Researcher: What surface does this minibinder cover on the Pre-C2HC domain-containing protein from Araneus ventricosus?

The target sequence, possibly a single domain of that protein, is: MPGKRHPSIILYDLPNTITDQEVQEALRTYTEDGENLRTRFKLKGRKPDTSHWVMEAPRQHFLQLKRFRKIAVNWNMFQIKEFFHVKRCQFCQAFSHTRQNCKYTVPNCGICADRHSTSYCRSNFQLCINCEESNRNSGTNHNIRHRATDLSCPCYKKEIKAYKKTRDYL

The starting binder, 79 residues long, is: MTKEEFFKRLAKKLKDIFDDKEGEKAAERFKEEGEKNEINDDFVYNVAYQIAQGDEEFGDFLEEKLEEVYYDYLESQNQ

Predicted complex (target, then binder):
Amino acid sequence: MPGKRHPSIILYDLPNTITDQEVQEALRTYTEDGENLRTRFKLKGRKPDTSHWVMEAPRQHFLQLKRFRKIAVNWNMFQIKEFFHVKRCQFCQAFSHTRQNCKYTVPNCGICADRHSTSYCRSNFQLCINCEESNRNSGTNHNIRHRATDLSCPCYKKEIKAYKKTRDYL
Amino acid sequence: MTKEEFFKRLAKKLKDIFDDKEGEKAAERFKEEGEKNEINDDFVYNVAYQIAQGDEEFGDFLEEKLEEVYYDYLESQNQ
Repeated sequence: MPGKRHPSIILYDLPNTITDQEVQEALRTYTEDGENLRTRFKLKGRKPDTSHWVMEAPRQHFLQLKRFRKIAVNWNMFQIKEFFHVKRCQFCQAFSHTRQNCKYTVPNCGICADRHSTSYCRSNFQLCINCEESNRNSGTNHNIRHRATDLSCPCYKKEIKAYKKTRDYL
Repeated sequence: MTKEEFFKRLAKKLKDIFDDKEGEKAAERFKEEGEKNEINDDFVYNVAYQIAQGDEEFGDFLEEKLEEVYYDYLESQNQ
């Protein structure tokens, strides 16, 4: 689709000694045309002396790679997934804006939905402000007993679907 | 919290996000920008965007990870 951005993949926990050439060679065994994938950025891995690699995967390469849960690099298997990040205002938890554009002067907690910073939360219960507002304002019937940060949050999943519509998968 | 303590805490977070070498580079960038500019509501966003080199998604990711330290600093300045 013209005008859409390419999706990205993430390779987990690659040893820091692995070079770009080694990663590109490994990816070529899973793709057809031999073109290098652009590395967007690296993150600290979950294991010592490792990094996660976030790489742009143009439509054809993404299709070829998404079939796999792991890929081989230098005789070792590493997890591969699609990478995306859905923005969420850290002040009020909304998905509609970043904190820079937040109109509120008092935060909404990402754990309990009360009016305090998430980092100061001492609540024993969880309440998702986004699902509560969706139920109230949009007539949905979501279970609200989870953190706004939960990956299973229905409002988060809706934002993932919206995000994916902006990417050129096929 | 002093300005210097703020940058120490940012550096710790950046070393958790990047490996130590890249985390130190990022921390130096924040310190350099903090010497040039007021540490206001936009500071972390602006520097995270510079580090991300225009990758909006990565910039948003970085800002999200650094917000706790930044919030703690801003609250300490309201004394």

Modeller: It covers a strand, neighbouring loops and part of a helix, a surface where arginines and lysines mix with hydrophobic and polar side chains. Every structure and binding outcome here is computed, and none comes from measurement.

The end of the binder's first helix makes backbone hydrogen bonds with K44 on the target's strand. Most other contacts come from the fourth helix, where F58 and F61 lie against target F41, L43 and H85, and E57 pairs with target R40 and R167.

Researcher: The first round is D19P. What does the aspartate touch, and how does proline fare?

Modeller: Binder D19, in the loop after the first helix, only grazes target K44. With proline, predicted binding is much stronger, and this becomes the parent sequence, the design that later mutations build on. P19 rests against target K42, L43, K44 and S51, and binder D20 gains a hydrogen bond to target N16. The ring probably supplies a nonpolar surface for the strand while stiffening the loop.

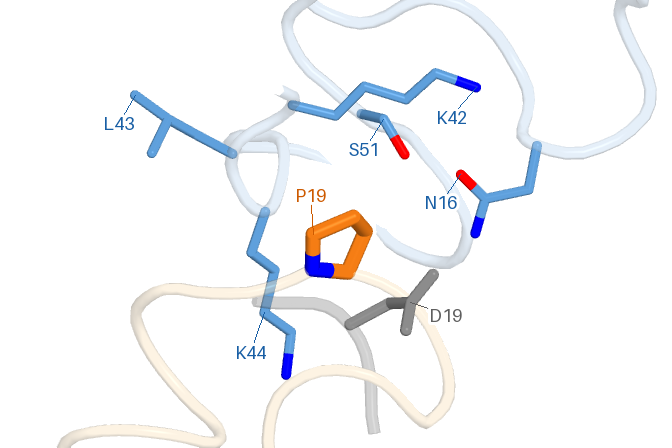
D19P near target N16, K42, L43, K44 and S51, with the old side chain gray, the new one orange and target residues blue. Here and below, any dashes link polar atoms that lie close in one sampled model; the description keeps to bonds found in a majority of the models.

Researcher: What about I17Y together with E64N?

Modeller: Binder I17, in the first helix, shares a backbone hydrogen bond with target K44, and E64, in the fourth, leans on target Q90. The variant is far less likely to bind, by the model, and is dropped. It has no reliable placement on the target, so contacts cannot show which mutation is responsible.

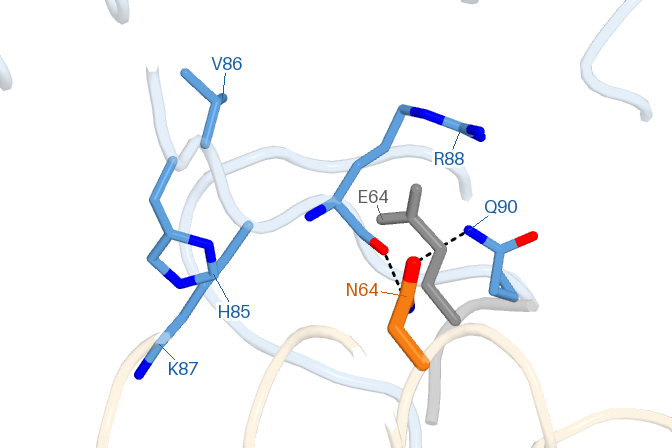
E64N with target H85, V86, K87, R88 and Q90.

Researcher: F58Y adds a hydroxyl to a ring. What follows?

Modeller: Binder F58, in the fourth helix, sits against target F41. Predicted affinity decreases, so phenylalanine stays. Y58 still meets F41, and binder E63 gains contact with target T98, so the contacts do not explain the loss. A hydroxyl may be costly to bury beside this nonpolar patch.

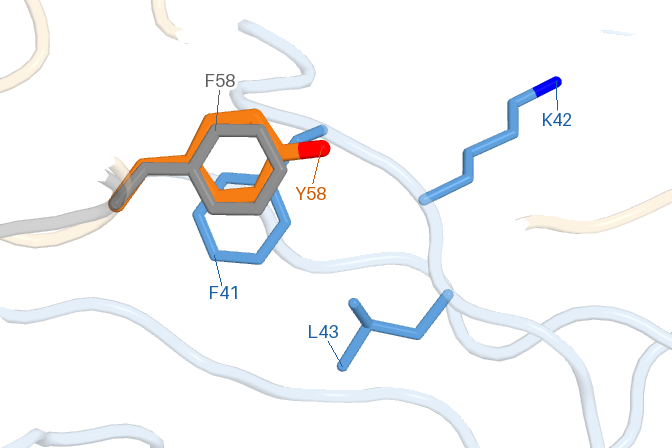
F58Y beside target F41, K42 and L43.

Researcher: How does the round with K31R and D41N go?

Modeller: Binder K31, in the second helix, has no consistent partner on the target, and loop residue D41 brushes target Q100. Predicted binding is stronger, and both mutations enter the parent sequence. R31 and N41 behave at the interface much as the old residues do, leaving the gain unexplained. Effects on the binder's own fold or charge are possible, but neither mutation can take the credit alone.

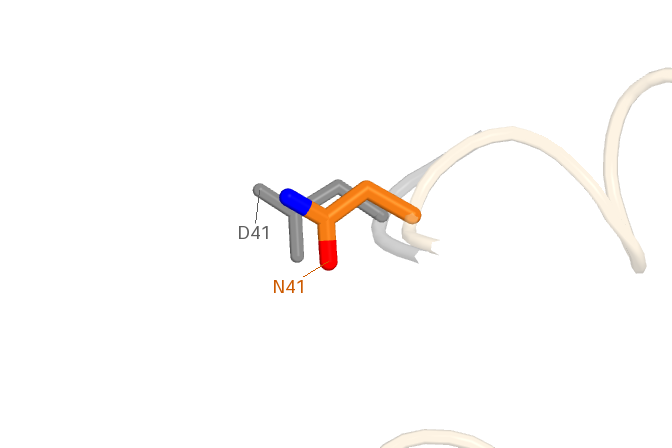
D41N on the binder, with no target residue near enough to draw.

Researcher: And F18L with E75A?

Modeller: Binder F18, in the loop beside P19, lightly touches target K42 and K44. E75, in the fourth helix, has no lasting target contact in this parent. Predicted affinity increases, and both mutations are carried forward.

L18 also skims target L43, while A75 stays clear. Binder D20 trades its hydrogen bond to target N16 for a salt bridge with K44, binder D60 meets target K87, and P19 loses its packing against target K44 and S51. Leucine may let the loop settle differently, and alanine may stabilize the helix, but their effects are not separated.

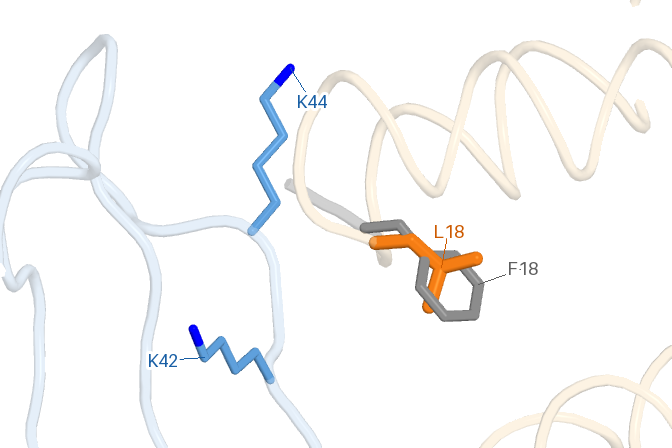
F18L alongside target K42 and K44.

Researcher: What happens with Y45I and F58L?

Modeller: Binder Y45, in the third helix, just reaches target Q100, while F58 now lies against target F41 and L43. By the model, this variant is less likely to bind, and the parent sequence stands. I45 sits more firmly against Q100, but L58 keeps only F41, and binder E57 loses its packing against target F84 and H85. Leucine may fill the space less well than phenylalanine, although Y45I could also contribute.

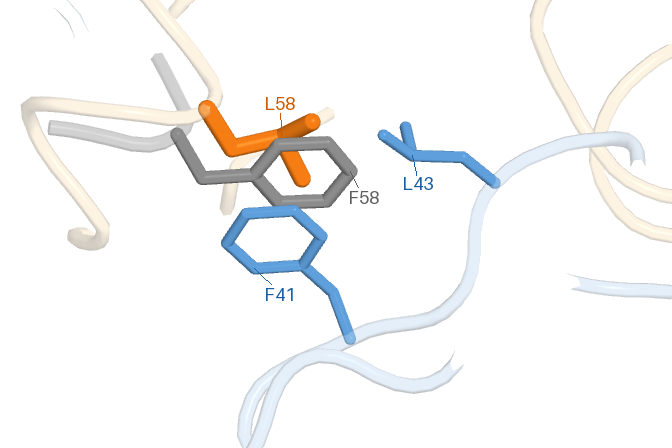
F58L next to target F41 and L43.

Researcher: N41D restores the starting residue, here paired with D72E. What is the result?

Modeller: In the current parent, binder N41 rests on target Q100, and D72, in the fourth helix, makes no regular target contact. Predicted binding is weaker, so neither mutation is kept. D41 only grazes Q100, and E72 finds no partner. The decline comes despite new contacts from binder D42 and Y45 to target Q100, and from binder E63 to target T98. It fits a preference for a neutral amide at position 41, but D72E clouds that reading.

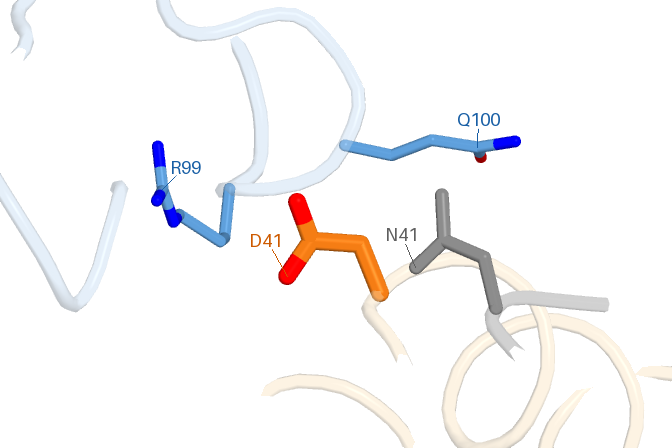
N41D with target R99 and Q100.

Researcher: What if Y45I and D72E come together?

Modeller: Binder Y45 again starts in faint contact with target Q100, and D72 with no steady partner. Predicted affinity decreases, and the pair is set aside. I45 settles against Q100, while E72 remains unengaged. Binder N41 gains a backbone hydrogen bond to Q100 and D60 a salt bridge to target K87, but binder F58 loses target L43. Neither mutation is tested alone, so the cause remains uncertain.

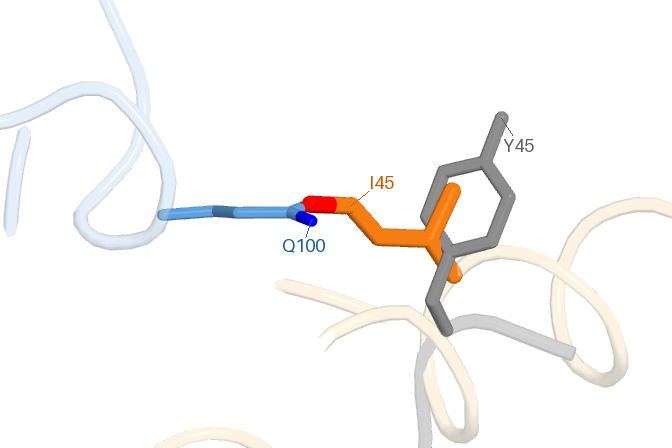
Y45I beside target Q100.

Researcher: How about the neighbours E57S and F58A?

Modeller: Binder E57 forms salt bridges with target R40 and R167, lies against F84, H85 and Y163, and hydrogen-bonds to Y163 and the H85 backbone. Binder F58 covers target F41 and L43. Predicted binding is far weaker, and the parent sequence is retained. No dependable bound arrangement emerges. Serine and alanine are probably too short to reach those partners, and serine lacks the charge that complements the arginines.

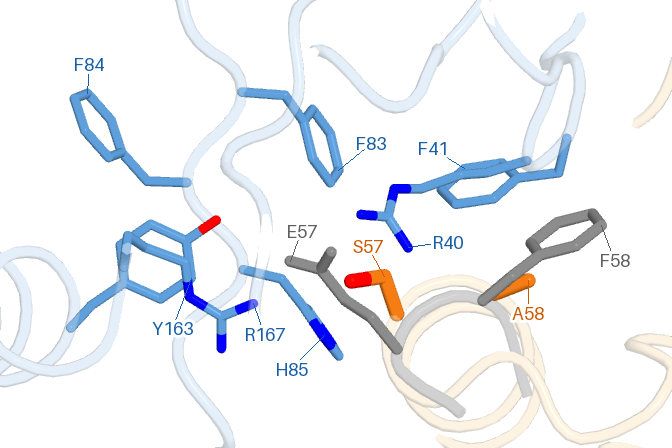
E57S and F58A among target R40, F41, F83, F84, H85, Y163 and R167.

Researcher: What does G23A do?

Modeller: Binder G23, in the second helix, has no persistent contact with the target. Predicted affinity is about the same, and the parent keeps glycine. A23 also stays out of the interface, which may be why it is tolerated. Other contacts shift: binder D42 and Y45 engage target Q100, for instance, while binder F58 and D60 lose target L43 and K87, respectively.

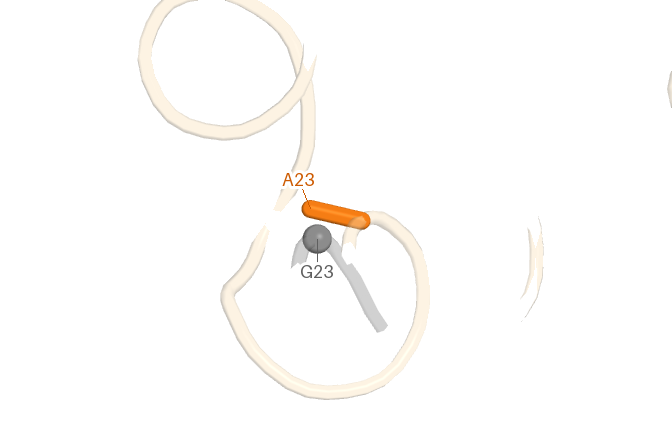
G23A on the binder, with no target residue within drawing range.

Researcher: And the round combining P19V with D55Q?

Modeller: Binder P19 lies against target K42 and L43. D55, in the loop before the fourth helix, forms a salt bridge with target R40 and touches F41. The model makes this variant much less likely to bind, so it is discarded. Its position on the target is uncertain. Losing the proline's rigidity, the aspartate's charge or both could account for the result.

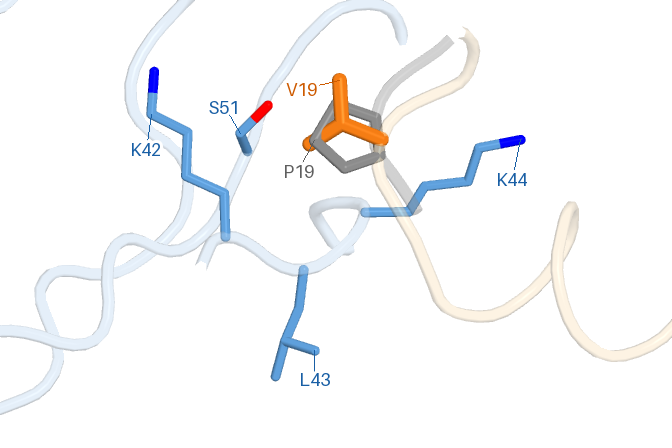
P19V near target K42, L43, K44 and S51.

Researcher: What comes of D55G with E64T?

Modeller: Binder D55 has those same partners, target R40 and F41, while E64 hydrogen-bonds to the backbone of target R88 and rests on Q90. Predicted affinity decreases sharply, leaving the parent sequence in place. There is no trustworthy complex to inspect. Glycine removes a charge and may loosen the loop, and threonine is shorter than glutamate and less suited to a helix, so either could be costly.

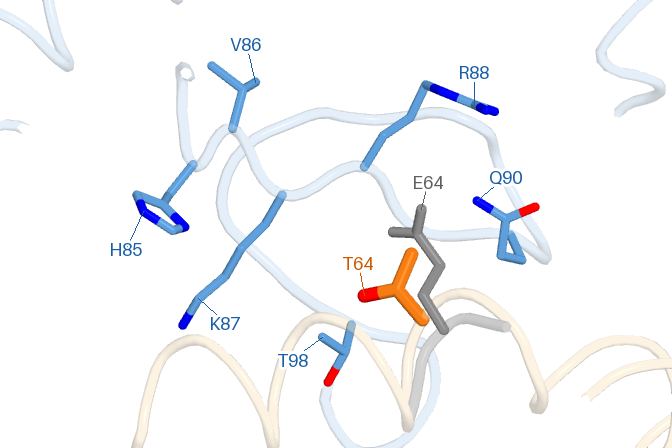
E64T with target H85, V86, K87, R88, Q90 and T98.

Researcher: How does I17Y fare on its own?

Modeller: Binder I17 meets target K44 backbone to backbone. With tyrosine, predicted binding is weaker, and isoleucine stays. Y17 keeps that hydrogen bond, and some contacts appear, including a salt bridge from binder D60 to target K87. However, binder E57 loses target F84 and its bond to the H85 backbone, and binder F58 loses target L43. The larger ring may alter how the binder's helices sit together. The steeper fall with I17Y and E64N suggests that E64N adds its own cost, though the parents differ.

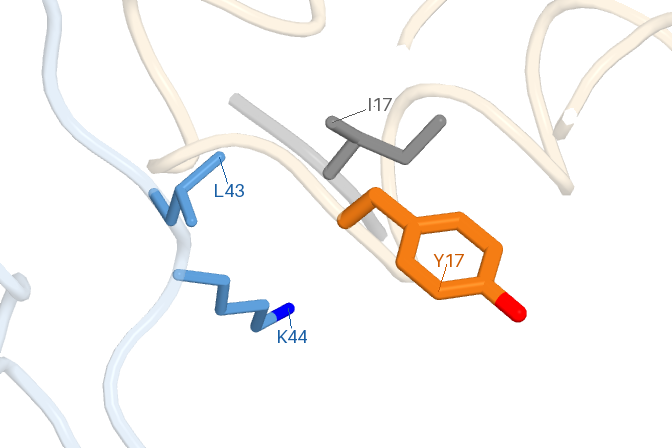
I17Y alongside target L43 and K44.

Researcher: What about K15Y and E63H?

Modeller: Binder K15, in the first helix, hydrogen-bonds through its backbone to target K44, and E63, in the fourth, skims target T98 and Q100. Predicted binding is essentially unchanged, and the mutations are not adopted. Y15 preserves the bond, presumably because it needs no particular side chain. H63 rests on target Q100, which binder D42 and Y45 also engage, while binder F58 loses target L43. Gains and losses may roughly cancel.

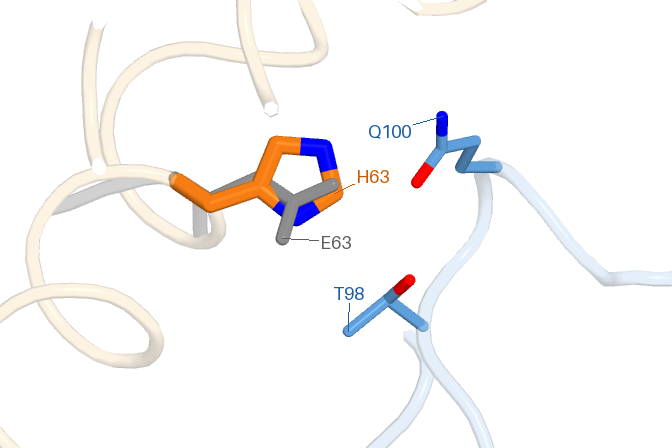
E63H beside target T98 and Q100.

Researcher: How does the pair Y45R and F61S turn out?

Modeller: Binder Y45 has only a glancing contact with target Q100, while F61, in the fourth helix, presses against target L43 and H85. This variant is far less likely to bind, by the model, and is not kept. It cannot be placed with confidence. Losing the aromatic surface at 61 is a plausible cause, though an added arginine near a positively charged target may also matter.

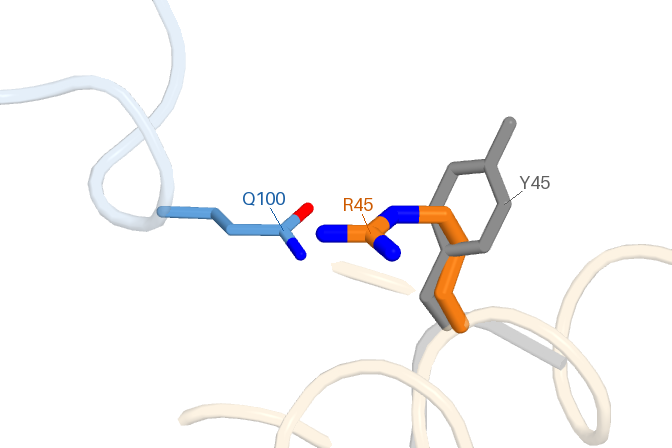
Y45R near target Q100, with the variant overlaid on the parent's pose.

Researcher: And I17K?

Modeller: The parent's I17 again offers its backbone hydrogen bond to target K44. Predicted affinity decreases greatly, and the parent sequence holds. The binder adopts a different pose, with K17 just brushing target N101. Since tyrosine also does worse here, isoleucine probably provides a compact hydrophobic fit that positions the backbone for the strand.

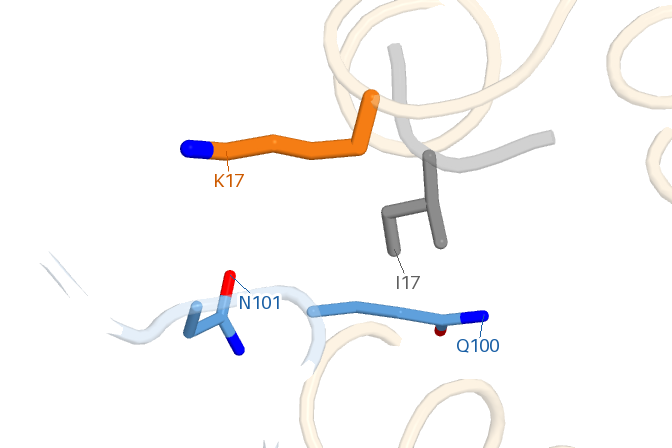
I17K near target Q100 and N101, with the parent binder overlaid on the variant's pose.

Researcher: Which design is best overall?

Modeller: The one carrying F18L, D19P, K31R, D41N and E75A. Its predicted binding is much stronger than the starting binder's, and its interface is modelled with confidence.

Its sequence is: MTKEEFFKRLAKKLKDILPDKEGEKAAERFREEGEKNEINNDFVYNVAYQIAQGDEEFGDFLEEKLEEVYYDYLASQNQ

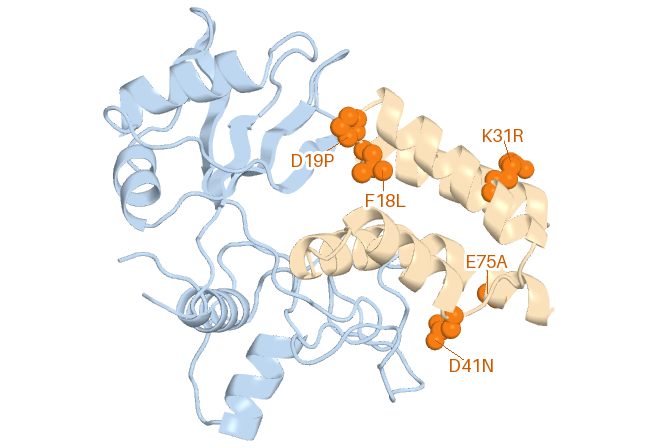
The whole final complex, with the target pale blue, the binder pale orange and side chains that differ from the start as orange spheres.

Researcher: What does this target want from a binder?

Modeller: Along the target's K42 to K44 strand, the predictions favor backbone hydrogen bonds from binder positions 15 and 17, isoleucine at 17 and proline at 19, with D20 nearby to pair with K44. The proline is the only gain traced to a single mutation.

They also favor acidic residues beside aromatic ones. Binder D55 and E57 face target R40, with E57 also reaching R167, Y163 and H85. Binder F58 and F61 cover target F41, L43 and H85, and binder E64 reaches target Q90 and the R88 backbone. Apart from F58, the support for these residues comes from contacts and paired mutations, as does that for L18 and N41.

The predictions argue against tyrosine or lysine at binder position 17, a hydroxyl on the ring at 58, and shrinking or neutralizing the central aromatic and acidic residues. Extra contacts around target Q100 bring no reliable gain, so the modelled preference is to preserve the fit along the strand and around target R40 and H85 first.